Engineer: The target is a glutaredoxin domain-containing protein from Pleistophoridae, with this sequence: MAEILKTDIFPKINEVKEEKRNILIGFKECPYCVRAEEILELRKIEYVYVYRDKEKELEDEIKKCYGHETYPMIFIDGEFVGGCAELKDRYNC

The starting nanobody, numbered sequentially along its chain, is: QVQLQESGGGLVQPGGSLRLSCAASGFTDDFDIMRWYRQAPGEEREFVAFISLRLRRTNYADSVKGRFTISRDNGKNTLYLQMNSLKPEDTAVYFCVAMDSNDRDSWGQGTQVTVSS

The two are predicted to dock like this:
Amino acid sequence: MAEILKTDIFPKINEVKEEKRNILIGFKECPYCVRAEEILELRKIEYVYVYRDKEKELEDEIKKCYGHETYPMIFIDGEFVGGCAELKDRYNC
Amino acid sequence: QVQLQESGGGLVQPGGSLRLSCAASGFTDDFDIMRWYRQAPGEEREFVAFISLRLRRTNYADSVKGRFTISRDNGKNTLYLQMNSLKPEDTAVYFCVAMDSNDRDSWGQGTQVTVSS
Repeated sequence: MAEILKTDIFPKINEVKEEKRNILIGFKECPYCVRAEEILELRKIEYVYVYRDKEKELEDEIKKCYGHETYPMIFIDGEFVGGCAELKDRYNC
Repeated sequence: QVQLQESGGGLVQPGGSLRLSCAASGFTDDFDIMRWYRQAPGEEREFVAFISLRLRRTNYADSVKGRFTISRDNGKNTLYLQMNSLKPEDTAVYFCVAMDSNDRDSWGQGTQVTVSS
């Protein structure tokens, strides 16, 4: 994860981190996005679903900062987790 | 690995209806996300609809919304696509797709739907 100086370059990621937000960025046809939702719902984790291209600056920052270009793009407690596979690893499912 | 077999395709006039079925063998509780895709000649496969039993949710491509209905039977072994108000542009091979608990997709062989006057 980027240090404070590196996060100055990524203001949208900083905002998510500071607010400790749970965010899933995805699209309606995406089965991995649906799977990620199922995992979060089972764990009773509240999150905001952001449809792709609705927060383009954040998506661009995610690509630049983490090299993650596929959906879903997931933050938990302000930390970038990755996609569906990484979310499954986090919750052992 | 789940095995999927579609049926119910055929020739129908514009404005008509068809009901596609997808029979799953080897199905377990692991298969809660199922979809329909379609492919017209010379085109890429196009998403049509999905159903998630766990989320109790369905979604549809804009081109079929209000005309098509995805559903599953009580035993969860059969996926359906009810297609109403069919148009020539719905002509395609329709594929059933099931996603297992390891996020691997299994595809059926497809069933032809032809909408022509």

Analyst: Every structure and outcome here is a model's prediction of the interface, and none is a laboratory measurement.

Engineer: How does the first candidate fare, with Arg57Leu in the binder's CDR2?

Analyst: It is a far poorer predicted binder. Arg57 forms a salt bridge with Glu37 on a target helix, and with leucine the model cannot place the nanobody confidently. That charge pair probably helps anchor the loop, so the starting design stays.

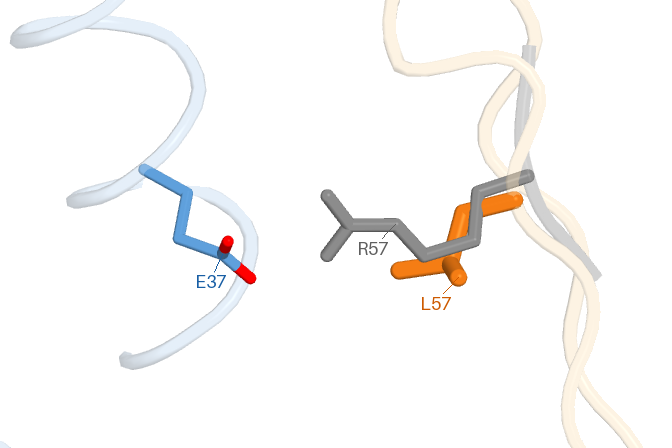
Arg57Leu beside target Glu37, with the old side chain gray, the new one orange and target residues blue. The close-ups each come from a single predicted structure, whose polar contacts are dashed; the text follows the consensus of the predictions, so the two can differ.

Engineer: What about Ile33Glu and Arg35Glu in CDR1, with Leu55Met in CDR2?

Analyst: The predicted loss is large, and no reliable binding mode emerges. Originally, Ile33 rests on target Val34, Arg35 and Glu38, the binder's Arg35 on target Pro31, and Leu55 on target Glu37, Glu38 and Glu41. Adding acids near this acidic helix may be costly, but the substitutions cannot be judged separately.

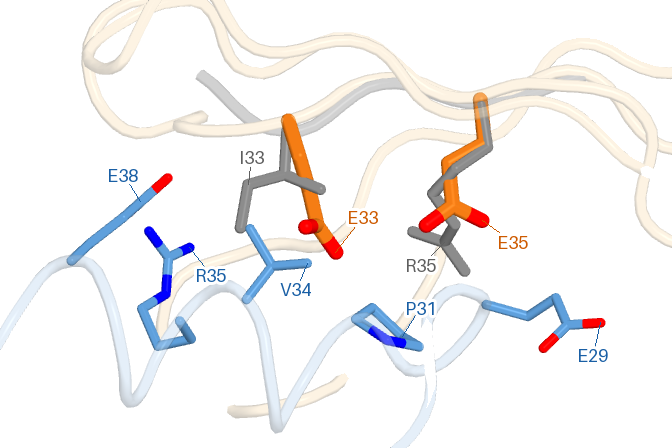
Ile33Glu and Arg35Glu, overlaid on the earlier pose, near target Pro31, Val34, Arg35 and Glu38.

Engineer: And Asp32Phe, Ile33Asn and Arg35His, all in CDR1?

Analyst: This candidate is much less likely to bind, by the model, which again settles on no pose. It removes Asp32's salt bridge to target Arg35 and replaces the side chains resting on target Val34 and Pro31. Any of these could be responsible.

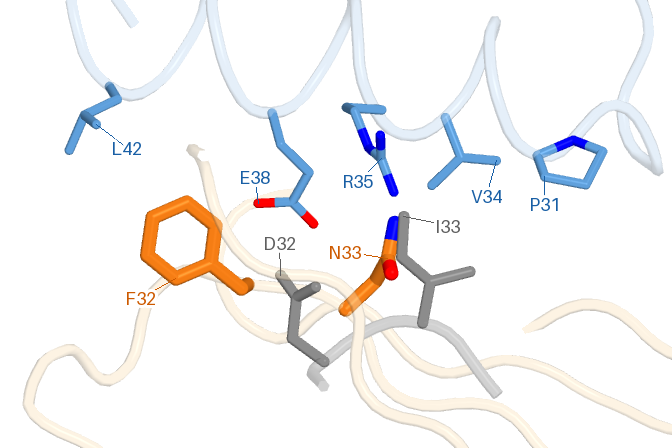
Ile33Asn and Asp32Phe near target Val34, Arg35 and Glu38.

Engineer: What does Asp32Tyr do alone?

Analyst: It is expected to reduce affinity. Aspartate pairs with target Arg35, although it sits close to the like charge of Glu38. Tyrosine only grazes both, and the binder's Phe31 picks up contact with target Leu42. The bulky ring seems to offer little in exchange for the salt bridge.

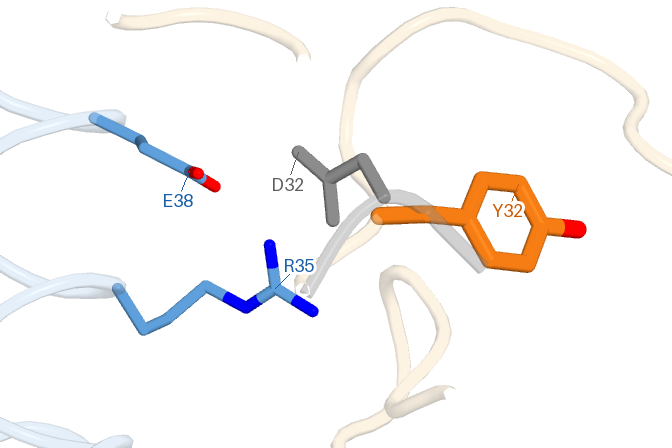
Asp32Tyr beside target Arg35 and Glu38.

Engineer: Next is Phe50Gln, in CDR2.

Analyst: That is a predicted gain, and it becomes the best design so far. Phenylalanine lies against target Val34, whereas glutamine hydrogen-bonds to the backbone of Lys28 in a target loop. The binder's Met99 also gains contact with target Arg35. The new bond may help, or a slimmer side chain may simply fit better.

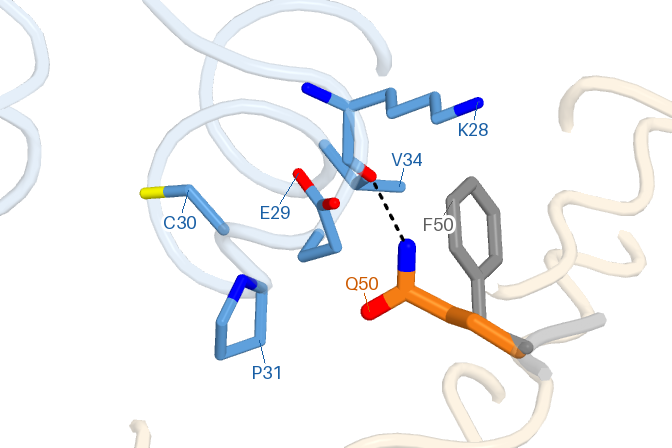
Phe50Gln near target Lys28, Pro31 and Val34.

Engineer: With Gln50 in place, how does the binder's Arg35Met do?

Analyst: It is predicted to weaken binding sharply. Arginine sits against target Pro31, while methionine makes no lasting contact with the target. A hydrophobic chain alone appears insufficient. The positive charge may matter, even though it forms no salt bridge across the interface.

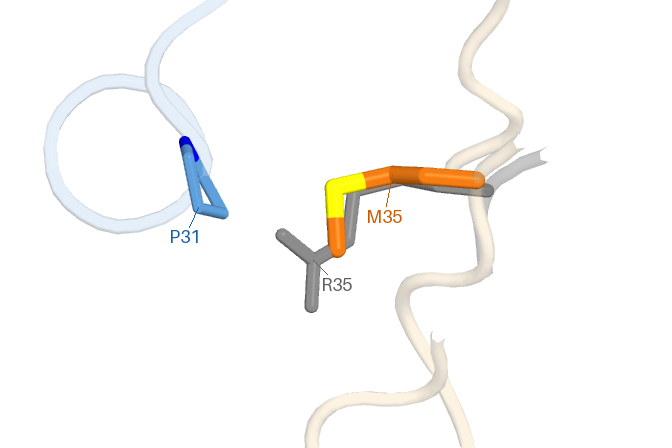
Binder Arg35Met beside target Pro31.

Engineer: What about Arg54His in CDR2, with Asp100Pro and Ser101Arg in CDR3?

Analyst: The result is a much poorer predicted binder, without a dependable pose. Beforehand, Arg54 leans on target Glu38, close to the like charge of target Arg35. Asp100 and Ser101 make backbone hydrogen bonds to target Arg35 and Lys88, respectively. These contacts don't reveal which change causes the trouble.

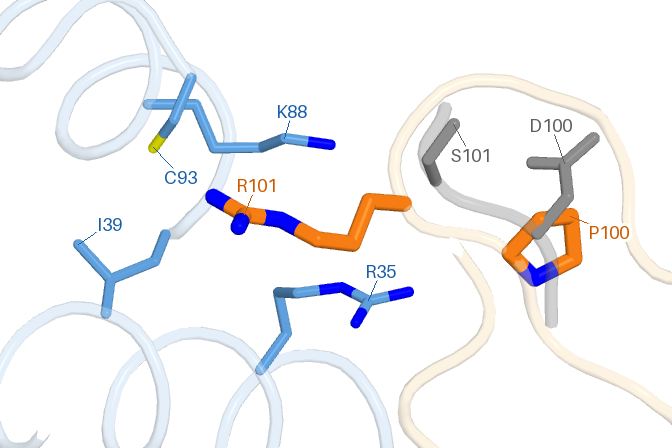
Ser101Arg and Asp100Pro, overlaid on the earlier pose, near target Arg35 and Lys88.

Engineer: And Asp32Arg and Ile33Glu in CDR1, plus Asn102Gln in CDR3?

Analyst: Affinity is expected to fall steeply, and the model cannot dock this candidate with confidence. Arginine replaces an acidic partner of target Arg35, and glutamate puts charge where Ile33 covers target Val34 and Glu38. Both look more disruptive than changing Asn102, which only brushes target Lys88, but neither is isolated.

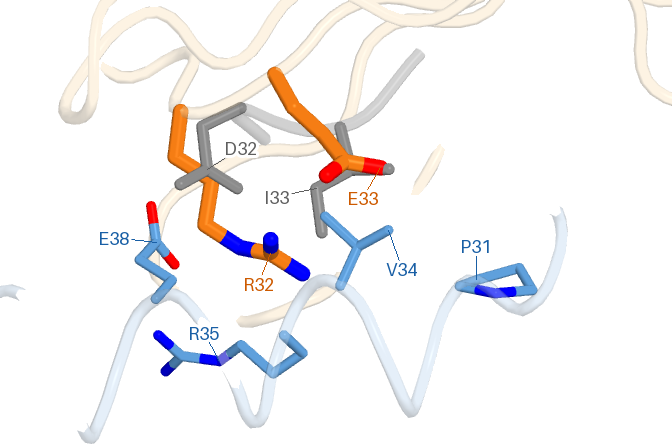
Asp32Arg and Ile33Glu near target Val34, Arg35 and Glu38.

Engineer: How about Ile33Met, Leu55Ile and Ser101Arg, one in each CDR?

Analyst: Predicted binding is about unchanged, so Phe50Gln alone remains the best design so far. On the target, Met33 trades Glu38 for Pro31, Ile55 trades Glu37 and Glu41 for Leu42, and Arg101 keeps the backbone bond to Lys88. The binder's Arg57 gains a salt bridge to target Glu41, while Gln50 loses its hydrogen bond. The shifts may cancel, with positions 33 and 55 still hydrophobic.

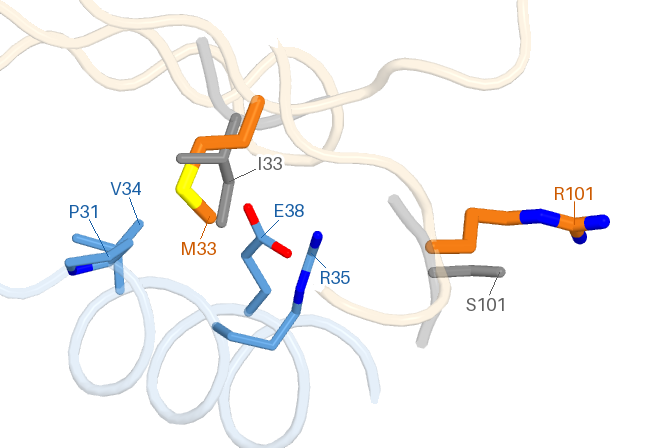
Ile33Met and Ser101Arg, with target Pro31, Val34, Arg35 and Glu38.

Engineer: What happens with Asp32Thr in CDR1, and Gln50Leu and Arg54His in CDR2?

Analyst: Together they are predicted to strengthen binding, and all three are carried forward. Thr32 has no stable target contact, giving up both the salt bridge and the unfavorable approach to Glu38. Leu50 swaps the Lys28 hydrogen bond for packing against target Val34. His54 touches target Glu38 and Leu42, without arginine's like charge near target Arg35. Less repulsion and more nonpolar contact could explain the shared gain.

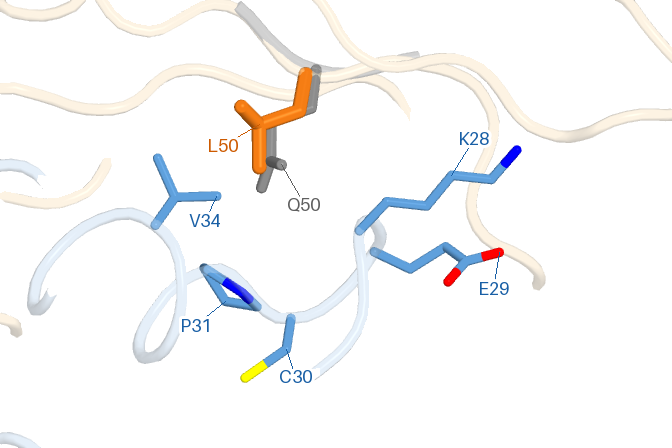
Gln50Leu near target Lys28, Pro31 and Val34.

Engineer: On that design, what does the binder's Arg35Lys do?

Analyst: Expected affinity stays roughly level, and arginine is retained. Lysine keeps the contact with target Pro31. The binder's Phe31 and Met99 gain backbone bonds to target Arg35, while Met99 loses touch with target Tyr32. Compared with methionine, this suggests that a long, positive side chain suits the position.

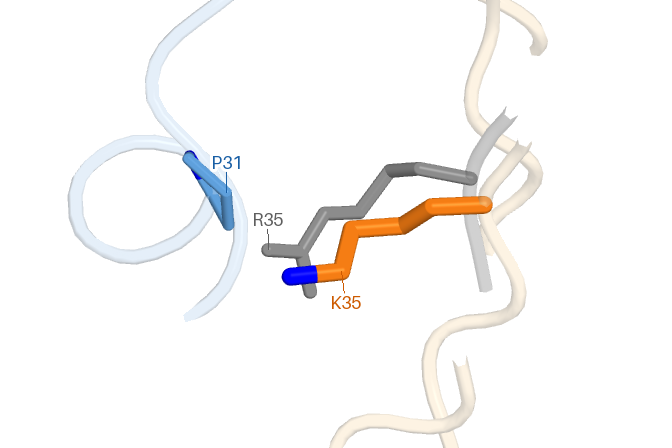
Binder Arg35Lys beside target Pro31.

Engineer: And Phe31Tyr, Arg57Glu and Asp103Gln, in CDR1, CDR2 and CDR3 respectively?

Analyst: They give a poorer predicted binder. Tyr31 adds a backbone bond to target Arg35 where phenylalanine has no steady contact. However, Glu57 faces target Glu37 with a like charge, and Gln103 still touches target Tyr32 but loses aspartate's salt bridges to Arg35 and Lys88. The lost charge pairs are plausible causes, though their shares are unknown.

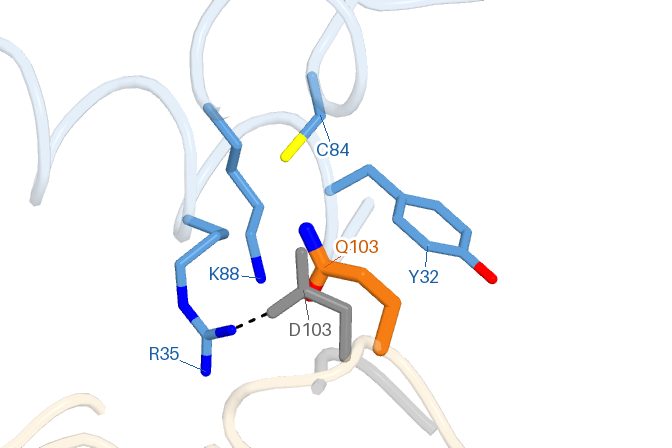
Asp103Gln near target Tyr32, Arg35 and Lys88.

Engineer: What about Asn102Asp alone, in CDR3?

Analyst: It is expected to enhance affinity, and it joins the best design so far. Both residues only skim target Lys88, and the binder's His54 loses contact with target Leu42, so the contacts don't explain the gain. Longer-range attraction between aspartate and the lysine is one possibility.

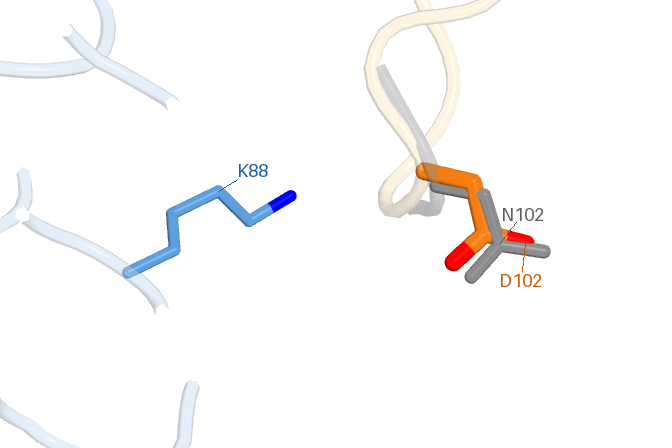
Asn102Asp beside target Lys88.

Engineer: And next door, Asp103Tyr?

Analyst: That brings a large predicted loss. Aspartate lies against target Tyr32 and forms salt bridges with Arg35 and Lys88. Tyrosine touches those basic residues but cannot balance their charges. Hydrogen bonds to target Arg35 from the binder's Thr32 and the Asp100 backbone also vanish. This site appears to need the small acid.

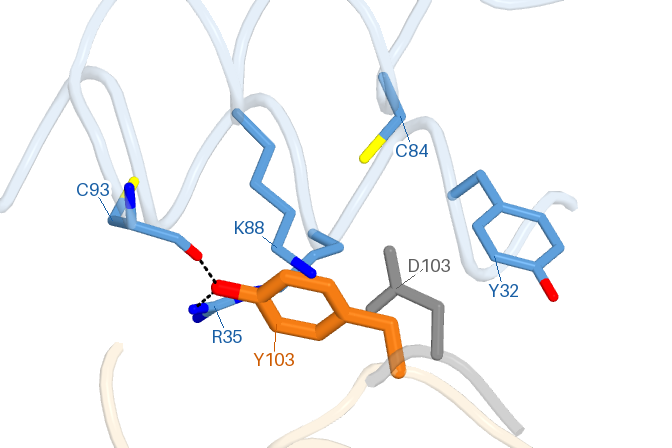
Asp103Tyr near target Tyr32, Arg35 and Lys88.

Engineer: How does His54Ile in CDR2 fare, with Asp100Pro and Ser101Arg in CDR3?

Analyst: This candidate is more likely to bind, by the model, and all three substitutions are kept. Ile54 adds target Leu42 to histidine's contact with Glu38, a natural hydrophobic match. Pro100 and Arg101 preserve the backbone bonds to target Arg35 and Lys88. The binder's Phe31 and Met99 gain backbone bonds to target Arg35, and Phe31 reaches Leu42, while Thr32 loses its hydrogen bonds. The same CDR3 pair appeared earlier in a large predicted loss, so its effect seems to depend on the surrounding sequence.

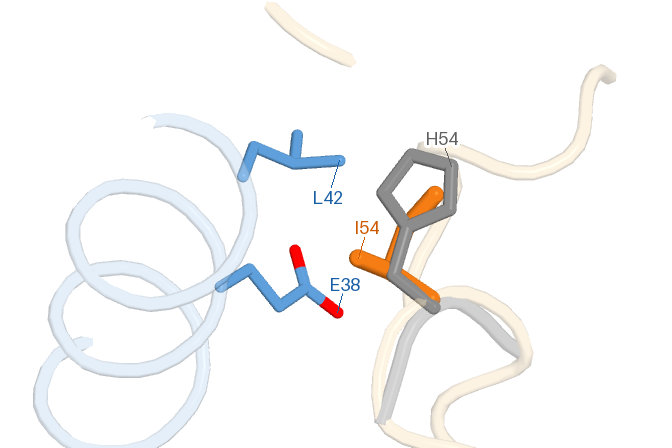
His54Ile beside target Glu38 and Leu42.

Engineer: What about Ile54Tyr and Leu55His in CDR2, with Arg101Gln in CDR3?

Analyst: Binding is predicted to weaken. Tyr54 makes only glancing contact with target Leu42, and His55 keeps just Glu38 of the glutamates that leucine covers. Gln101 retains the backbone bond to target Lys88. Looser packing along the helix is a plausible cause, despite a new salt bridge from the binder's Arg57 to target Glu41.

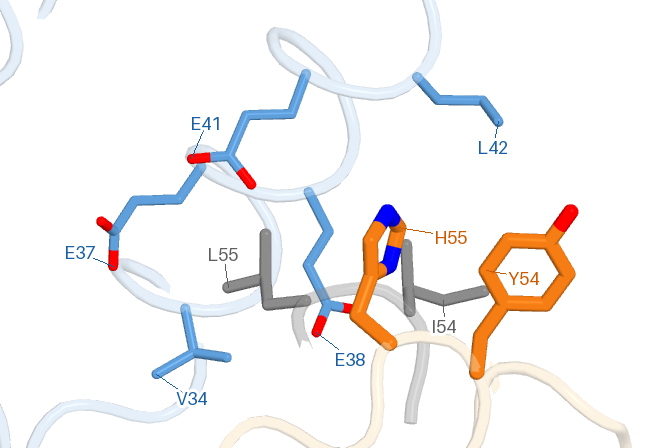
Leu55His and Ile54Tyr near target Glu37, Glu38, Glu41 and Leu42.

Engineer: And the binder's Arg35Trp, in CDR1?

Analyst: Affinity is expected to drop. Tryptophan still meets target Pro31, but the binder's Phe31 loses its contacts and Asp103 loses its salt bridge to target Arg35. New hydrogen bonds from the binder's Thr32 to target Glu38 and from Asp105 to target Tyr32 apparently don't compensate. As with methionine, the missing charge may matter, and the ring's bulk may shift its neighbors.

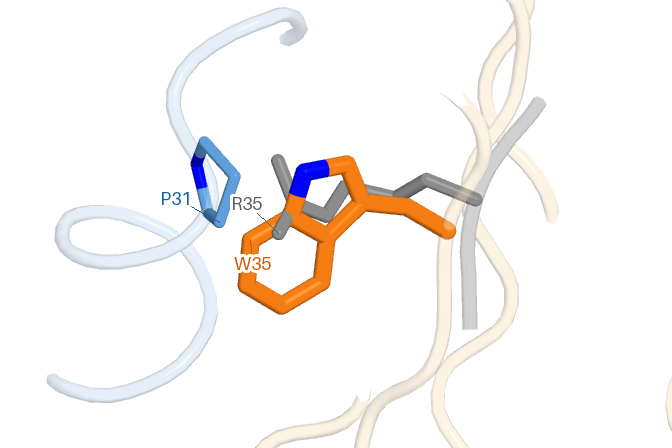
Binder Arg35Trp beside target Pro31.

Engineer: Which design comes out best overall?

Analyst: The one carrying Asp32Thr, Phe50Leu, Arg54Ile, Asp100Pro, Ser101Arg and Asn102Asp relative to the start. It is a far better predicted binder, with a confidently modelled interface, and its sequence is: QVQLQESGGGLVQPGGSLRLSCAASGFTDDFTIMRWYRQAPGEEREFVALISLILRRTNYADSVKGRFTISRDNGKNTLYLQMNSLKPEDTAVYFCVAMPRDDRDSWGQGTQVTVSS

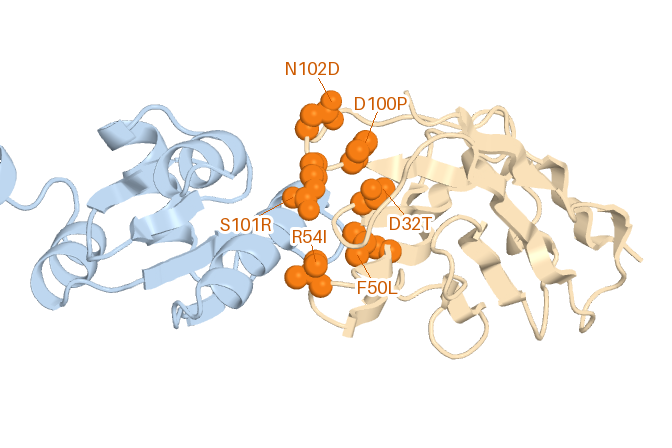
The final complex, with the target pale blue, the binder pale orange and side chains that differ from the start as orange spheres.

Engineer: What does this target want from a binder?

Analyst: The predictions favor matched charges around a hydrophobic center. Binder Arg57 pairs with target Glu37, and Asp103 with target Arg35 and Lys88. Aspartate is also preferred at 102, and binder position 35 does best with arginine or lysine against target Pro31.

Between those charges, the model favors aliphatic side chains: Ile33 and Leu50 over target Val34, and Ile54 and Leu55 along the helix from Glu37 to Leu42. Most of that evidence comes from combined substitutions. The binder's backbone at 31 and 99 to 101 bonds to target Arg35 or Lys88, while framework Phe47, Tyr60 and Asp62 hold the target loop at Lys28 and Glu29, though those three are never varied.

The predictions argue against removing the binder's charge at 35, 57 or 103, and against bulky rings at 32. With less certainty, since these changes come only in groups, they also disfavor polar or acidic residues at 33, and tyrosine at 54 with histidine at 55.